The target is a bacterial transcriptional regulator of the BadM/Rrf2 family.

Target sequence: MKMSEGIEWAIHCCTLLAALPEGTALPVGRLSEFHDVPKDYLAKHLQSLSRAGIVQTTRGPGGGYRLGRPAERITLLDVVEAIDGKDPCFQCTEIRRRGPSAVGAAAYKKPCGIARAMWSAEAAWRRELQKVTIAALVAQAAEEVDPKQIEKSISWLERTTGG

Starting minibinder sequence: RFFRWRIRLKILAIQLEVLDEESERSGDGDGEERREKRRRLEKEYKEIKKEFRAALRAEAARQ

Predicted complex (target, then binder):
């Protein structure tokens, strides 16, 4: 299974946005600057997050993106699904239907054992992602990241959004 | 100017919320350790909030 590169950037953006005070938004250009990621690439992922309600935009001076709901209500699974969709990563092509042993459609009412095994593993993986919230990542970073790095991030936010 | 205090308070509020959710999920395990951590975070939150309020009063007095 392979996740899109955009998921990592989407998670980082969500954690940064979670630290914003009420009523504050951060433009895509500033998010691009903070993560050193191309603006158009990041804008695509922010739009996907917006369609899923994970972030929202505000207009006018000081506008930009902010979290669309509390950080404790956004899971890593929410982010993965917003970027990659909800379809299973393993797609059963029903090889039995196309091979020399093929039979009528009624014989294939149940997915094959291989597909069931793969989907069961994916369900376990999705359950693990559902346990992790953006809030938990912010709390973990506050405790584990070098205080100097945290201070630099706060100072950058202060300069970028104004006081 | 006041933005730094607002960010610090936001992060601490998130830390406290996460800690409370973990306590509900974990039950009795690590209870004393969690209670001590919660007291430390609450103390820090109150201290920063006091600094913020003092800064707001000082700014208003300059008006």
């Amino acid at each position: 299974m392979k996740m899109s590169e955009g998921i990592e950037w989407a998670i980082h953006c969500c954690t940064l946005l979670a630290a914003l005070p009420e009523g504050t938004a951060l433009p895509v250009g500033r998010l691009s600057e903070f993560h050193d990621v191309p603006k158009d690439y990041l804008a695509k992922h922010l739009q996907s997050l917006s369609r899923a309600g994970i972030v929202q935009t505000t207009r006018g001076p000081g506008g930009g993106y902010r979290l669309g709901r509390p950080a404790e209500r956004i899971t890593l699974l929410d982010v993965v699904e917003a970027i990659d969709g909800k379809d299973p990563c393993f797609q059963c092509t029903e090889i039995r239907r196309r091979g020399p042993s093929a039979v009528g459609a009624a014989a294939y009412k149940k997915p094959c054992g291989i597909a069931r095994a793969m989907w069961s593993a994916e369900a376990a993986w999705r359950r693990e992602l559902q346990k992790v919230t953006i809030a938990a990542l912010v709390a973990q970073a506050a405790e584990e990241v070098d205080p100097k790095q945290i201070e630099k991030s706060i100072s950058w936010l202060e300069r970028t959004t104004g006081g | 100017r006041f933005f730094r205090w607002r960010i610090r308070l936001k992060i601490l509020a998130i830390q406290l919320e996460v800690l409370d959710e973990e306590s509900e999920r974990s039950g009795d395990g690590d209870g004393e350790e969690r209670r001590e951590k919660r007291r430390r975070l609450e103390k820090e939150y109150k201290e920063i909030k006091k600094e913020f309020r003092a800064a707001l009063r000082a700014e208003a007095a300059r008006q």

All structures and outcomes below are unverified predictions from a structural model, not measurements.

## Mutant 1

The binder substitutions are R to S at position 1, R to N at 6 and K to I at 37. R1 grazes the target's E158, R6 rests on P21 and hydrogen-bonds to the E22 backbone, and K37 forms a salt bridge with E143. Given these changes, the model would expect greatly diminished binding compared with the starting design, our initial reference. It cannot place the mutant reliably. Removing three positive charges near an acidic surface may be responsible.

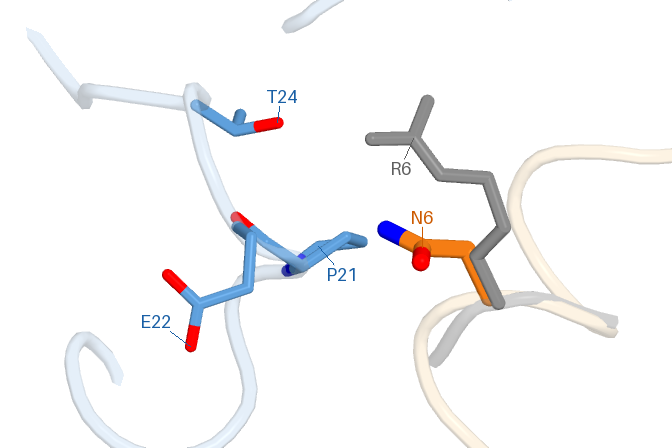
R to N at position 6, overlaid on the reference pose near P21, E22 and T24, with the old side chain gray, the new one orange and target residues blue. In every panel, a dashed line is a polar contact in that particular model; the text counts only contacts that most of the models share.

## Mutant 2

This mutant has R to E at position 6 and K to R at 10. R6 meets the target's P21 and E22, while K10 touches A19 and hydrogen-bonds to the backbones of A18 and L20. The model reports essentially unaltered binding, and the reference stays. E6 keeps only P21, R10 loses the L20 bond, and the binder's F3 and R4 lose L157 and I154 respectively. The two lost hydrogen bonds appear dispensable here.

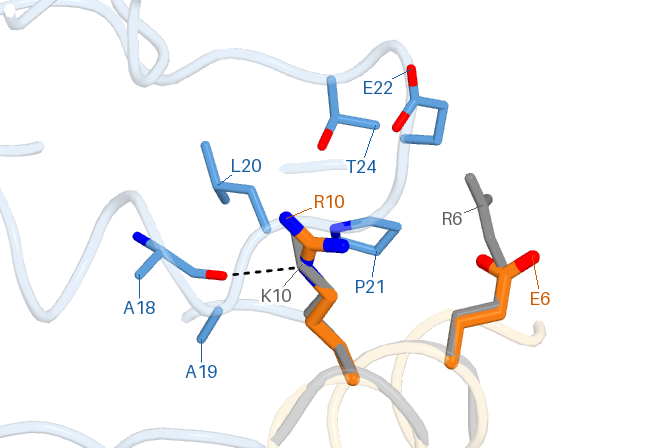
R to E at position 6 and K to R at 10, beside target residues A18 to E22 and T24.

## Mutant 3

R to Y at position 6, the contact with the target's P21 and E22, is paired with I to E at 14, which sits against A18, A135 and V138. The binder's predicted hold loosens greatly, and no dependable pose emerges. Burying a carboxylate among nonpolar side chains is costly, so E14 is the likelier cause, though Y6 may contribute.

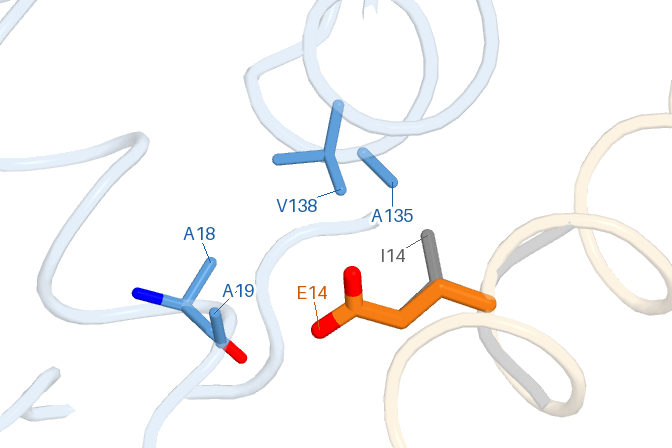
I to E at position 14, overlaid on the reference pose near the target's A18, A19, A135 and V138.

## Mutant 4

The substitutions are F to I at position 3, R to K at 8 and E to L at 17. F3 covers the target's P21, T24, L157, E158 and T161, R8 brushes I154, and E17 lies against the like-charged E72. This binder is predicted to stick better than the reference and replaces it, carrying all three substitutions forward.

I3 retains P21, E158 and T161, K8 settles onto I154, and the binder's R4 adds packing against E158. L17 still touches E72, but without charge repulsion. That relief is a plausible source of the gain, although no substitution is tested alone.

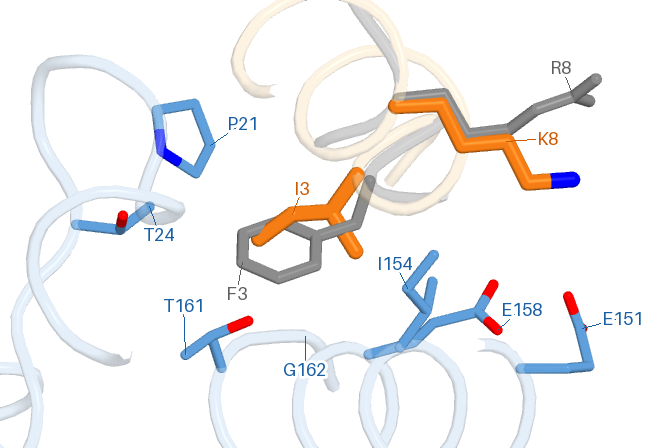
F to I at position 3 and R to K at 8, with the target's P21, T24, E151, I154, E158 and T161.

## Mutant 5

Here I to M at position 3 accompanies I to Q at 7. I3 touches the target's P21, E158 and T161, and I7 touches P21, I154 and L157. The pair is a large predicted loss for binding, leaving the binder's placement uncertain. Glutamine brings a polar amide into a hydrophobic patch, which may matter more than the flexible but still nonpolar methionine.

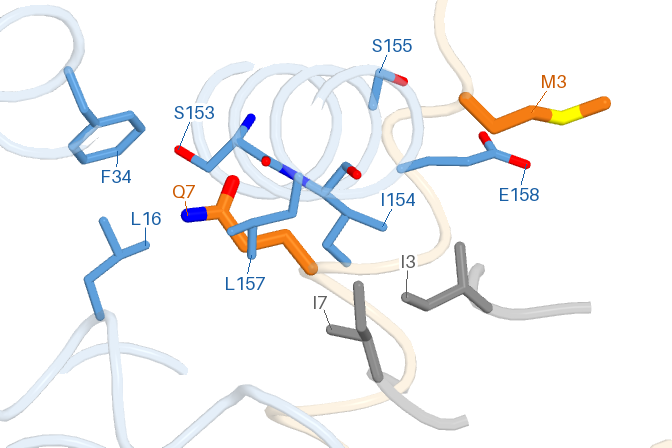
I to M at position 3 and I to Q at 7, overlaid on the reference pose near the target's I154, L157 and E158.

## Mutant 6

This mutant combines V to S at position 18 with K to L at 37. V18 sits on the target's A135, A136 and A139, and K37 pairs with E143. The variant loses predicted affinity. S18 only skims A136 and A139, and L37 touches E143 but cannot form a salt bridge. Either loss could outweigh a new contact between the binder's I11 and the target's I154.

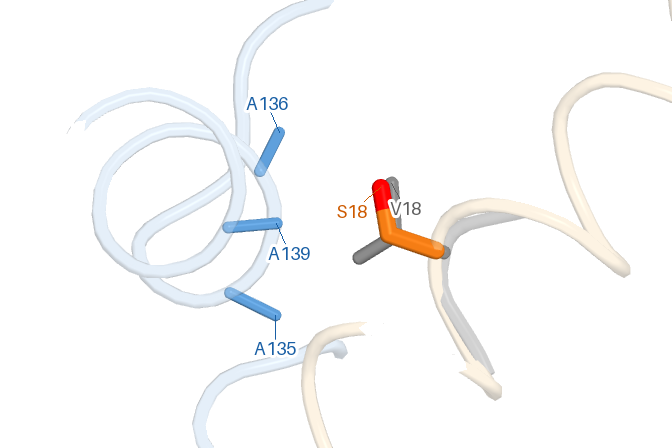
V to S at position 18, facing the target's A135, A136 and A139.

## Mutant 7

The changes are R to N at position 4, I to L at 7 and L to Q at 17. R4 forms salt bridges with the target's E151 and E158, hydrogen-bonds to S155 and lies along I154. I7 meets P21, I154 and L157, and L17 meets E72. The model would expect diminished binding.

N4 and L7 each keep only I154, and the binder's I14 loses A18. Q17 gains a hydrogen bond to E72, apparently too little compensation. Asparagine is short and neutral, so it cannot reproduce arginine's polar network.

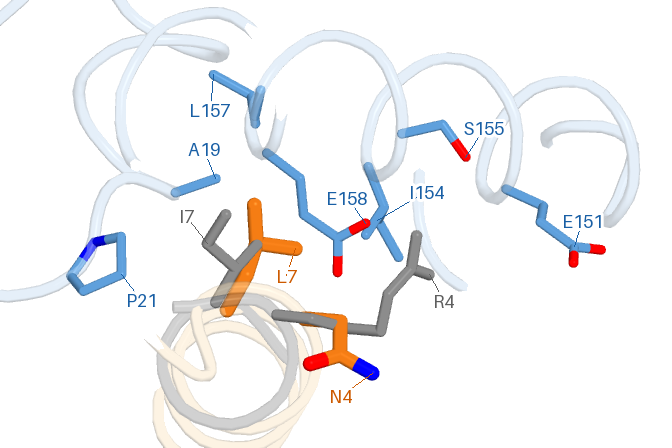
R to N at position 4 and I to L at 7, with the target's P21, E151, I154, S155, L157 and E158.

## Mutant 8

This mutant carries R to A at position 6, I to Y at 11 and L to F at 17. R6 contacts the target's P21 and E22, I11 contacts A19, and L17 contacts E72. The model's output is severely impaired binding.

The binder's A6 keeps only P21, Y11 trades A19 for V138, A142 and I150, F17 stays on E72, and K37 adds packing against E143. These contacts do not explain so large a drop, though two aromatic rings may be hard to accommodate.

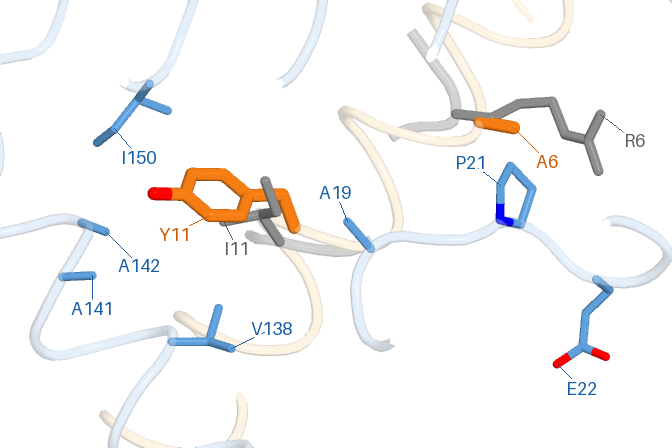
R to A at position 6 and I to Y at 11, with the target's A19, P21, E22, V138, A142 and I150.

## Mutant 9

The substitutions are R to S at position 6, K to E at 10 and I to L at 11. Together the original residues line the target from A18 to E22, with K10 bonding to the A18 and L20 backbones. The computed hold loosens sharply, with no trustworthy pose. Glutamate cannot donate hydrogen bonds to backbone carbonyls as lysine and arginine can, making E10 a reasonable suspect.

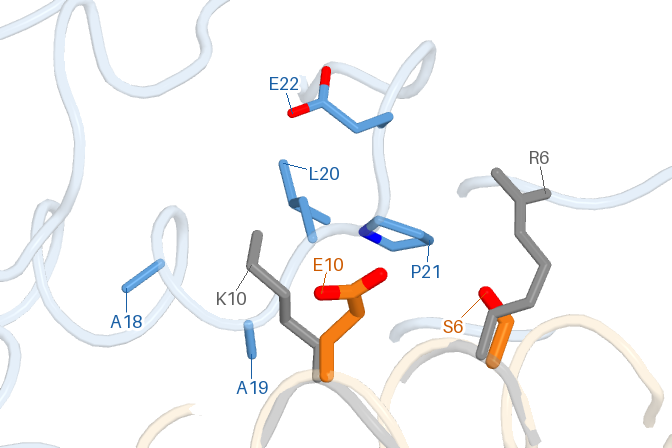
R to S at position 6 and K to E at 10, overlaid on the reference pose along target residues A18 to E22.

## Mutant 10

This mutant has R to L at position 4, I to L at 7 and K to R at 10. R4 engages the target's E151, I154, S155 and E158, I7 engages P21, I154 and L157, and K10 engages A18 to L20. It is predicted to stick far worse than the reference.

L4 keeps only I154, L7 loses I154, and R10 loses the L20 bond. The binder's K8, I11 and I14 also lose I154, A19 and A18 respectively. Since R10 is tolerated in mutant 2, suspicion falls on the missing R4 salt bridges and on L7, both shared with mutant 7.

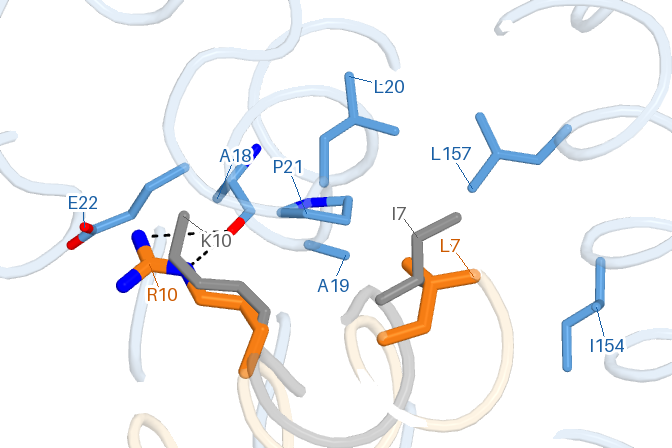
I to L at position 7 and K to R at 10, with target residues A18 to E22, I154 and L157.

## Mutant 11

R to T at position 6 comes with K to L at 8 and Q to L at 15. R6 touches the target's P21 and E22, K8 touches I154, and Q15 touches A139 and A142. The combination is a heavy predicted loss, and the model finds no convincing placement. Leucine would seem compatible with those nonpolar partners, so the original contacts offer no clear explanation.

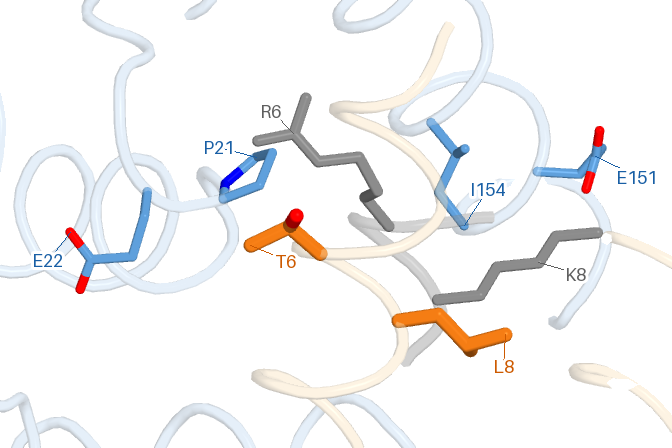
R to T at position 6 and K to L at 8, overlaid on the reference pose near the target's P21, E22, E151 and I154.

## Mutant 12

The changes are R to T at position 6, Q to R at 15 and K to E at 37. R6 meets the target's P21 and E22, Q15 rests on A139 and A142, and K37 pairs with E143. The variant loses much of its predicted affinity and has no reliable pose. E37 would turn attraction to E143 into repulsion, while R15 would put a bulky charge against alanines. T6 may also contribute.

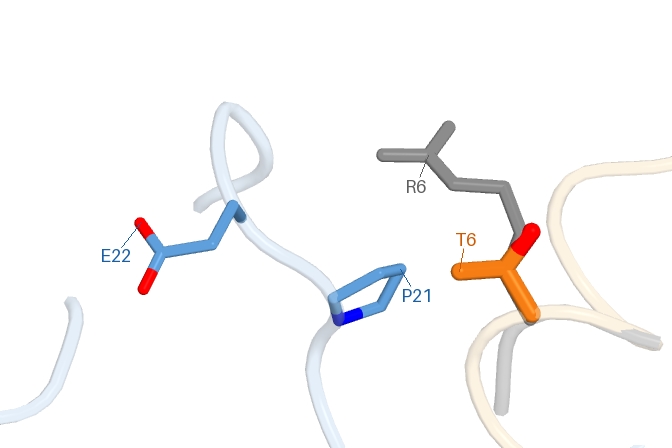
R to T at position 6, overlaid on the reference pose beside the target's P21 and E22.

## Mutant 13

This mutant has R to K at position 6, beside the target's P21 and E22, and K to R at 37, the partner of E143. The model would expect roughly unaltered binding, and the reference stays. K6 keeps P21 but loses the E22 bond, and R37 only brushes E143. Retaining long, positive side chains may be enough without those exact pairings.

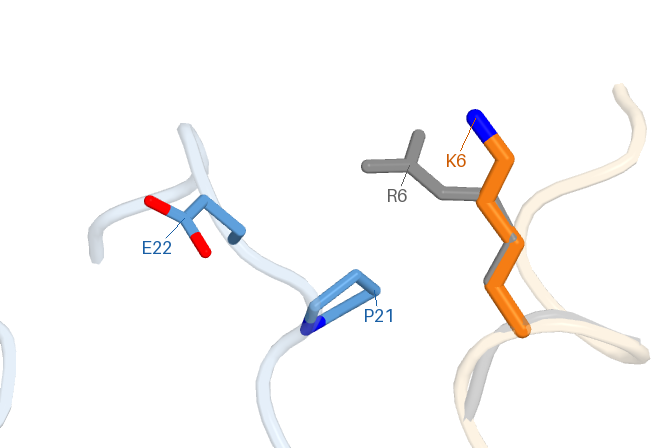
R to K at position 6, beside the target's P21 and E22.

## Mutant 14

The substitutions are K to E at position 8, I to A at 11 and V to D at 18. K8 touches the target's I154, I11 touches A19, and V18 touches A135, A136 and A139. The model reports greatly impaired binding and cannot settle on a pose. Each change could hurt: E8 brings negative charge near E151, A11 removes hydrophobic bulk, and D18 presses a carboxylate against alanines.

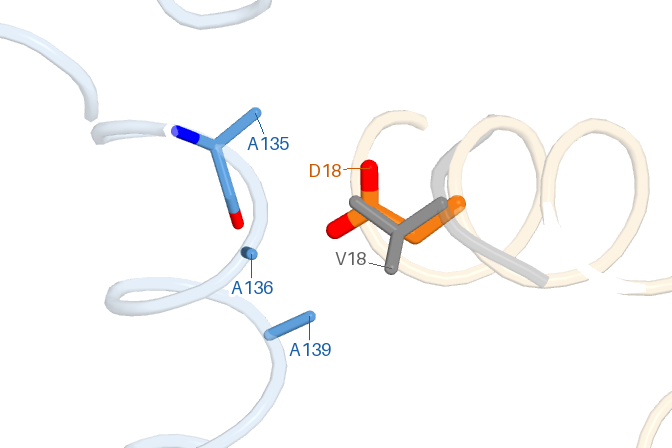
V to D at position 18, overlaid on the reference pose facing the target's A135, A136 and A139.

## Mutant 15

R to G at position 1 is combined with I to V at 7. R1 has no lasting target contact in the reference, while I7 meets P21, I154 and L157. The predicted hold tightens, and this mutant becomes the reference, with both substitutions carried forward.

G1 grazes the target's G163, V7 keeps only L157, and the binder's I3 gains L157. The contacts do not readily explain the gain. Valine preserves the nonpolar, beta-branched character that glutamine and leucine do not fully share, and its smaller size may let the helix seat better, but G1 could also be responsible.

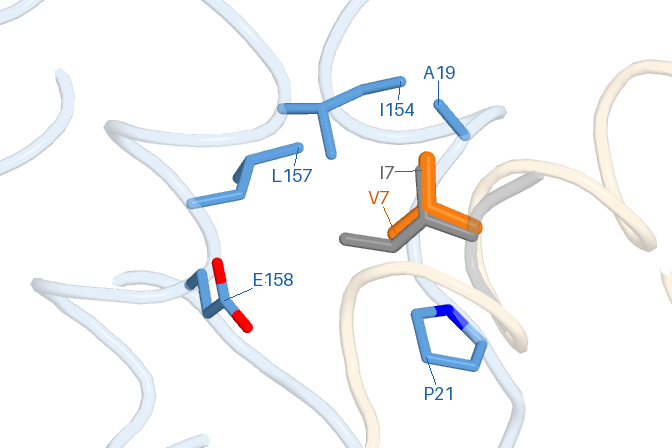
I to V at position 7, with the target's A19, P21, I154, L157 and E158.

## Mutant 16

This mutant has S to A at position 23 and E to Q at 51, neither of which holds a steady contact with the target. The pair is predicted to be about binding-neutral and is not kept. The new residues also stay off the interface, which probably explains the result.

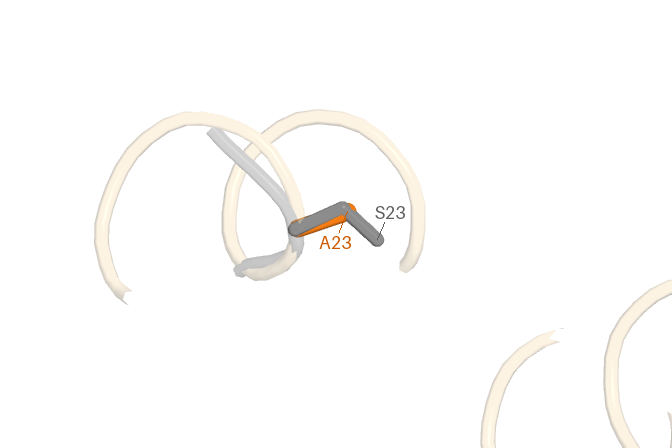
S to A at position 23, with no target residue close enough to draw.

## Final design

The best design is mutant 15, which carries G1, I3, V7, K8 and L17. It is predicted to bind far better than the starting design, with a confidently modelled interface.

Final sequence: GFIRWRVKLKILAIQLLVLDEESERSGDGDGEERREKRRRLEKEYKEIKKEFRAALRAEAARQ

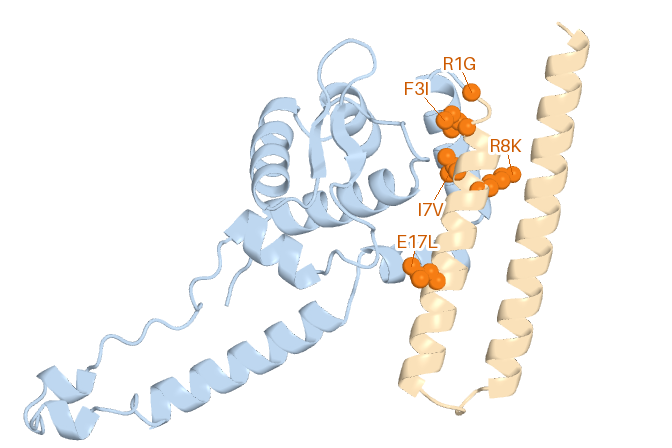
The final complex, with the target pale blue, the binder pale orange and side chains that differ from the start as orange spheres.

## What the target wants

The predictions favor a binder whose first helix presents compact nonpolar side chains: I3 against the target's P21, L157 and T161, V7 against L157, I11 against A19, I14 against A18, A135 and V138, and V18 against A135, A136 and A139. Q15 covers A139 and A142, K8 lies on I154, and the uncharged L17 faces E72.

Positive residues supply the polar contacts. The model favors R4 for the target's E151, S155 and E158, lysine or arginine at 10 for the backbone around A18, and either at 37 near E143. Position 6 tolerates lysine or glutamate as well as arginine, so its hydrogen bond seems optional.

The predictions discourage polar or acidic residues at 7, 14 and 18, leucine at 7, loss of R4, glutamate at 10 or 37, and added aromatic bulk at 11 and 17. Every mutant combines substitutions, so these preferences for individual positions remain inferences.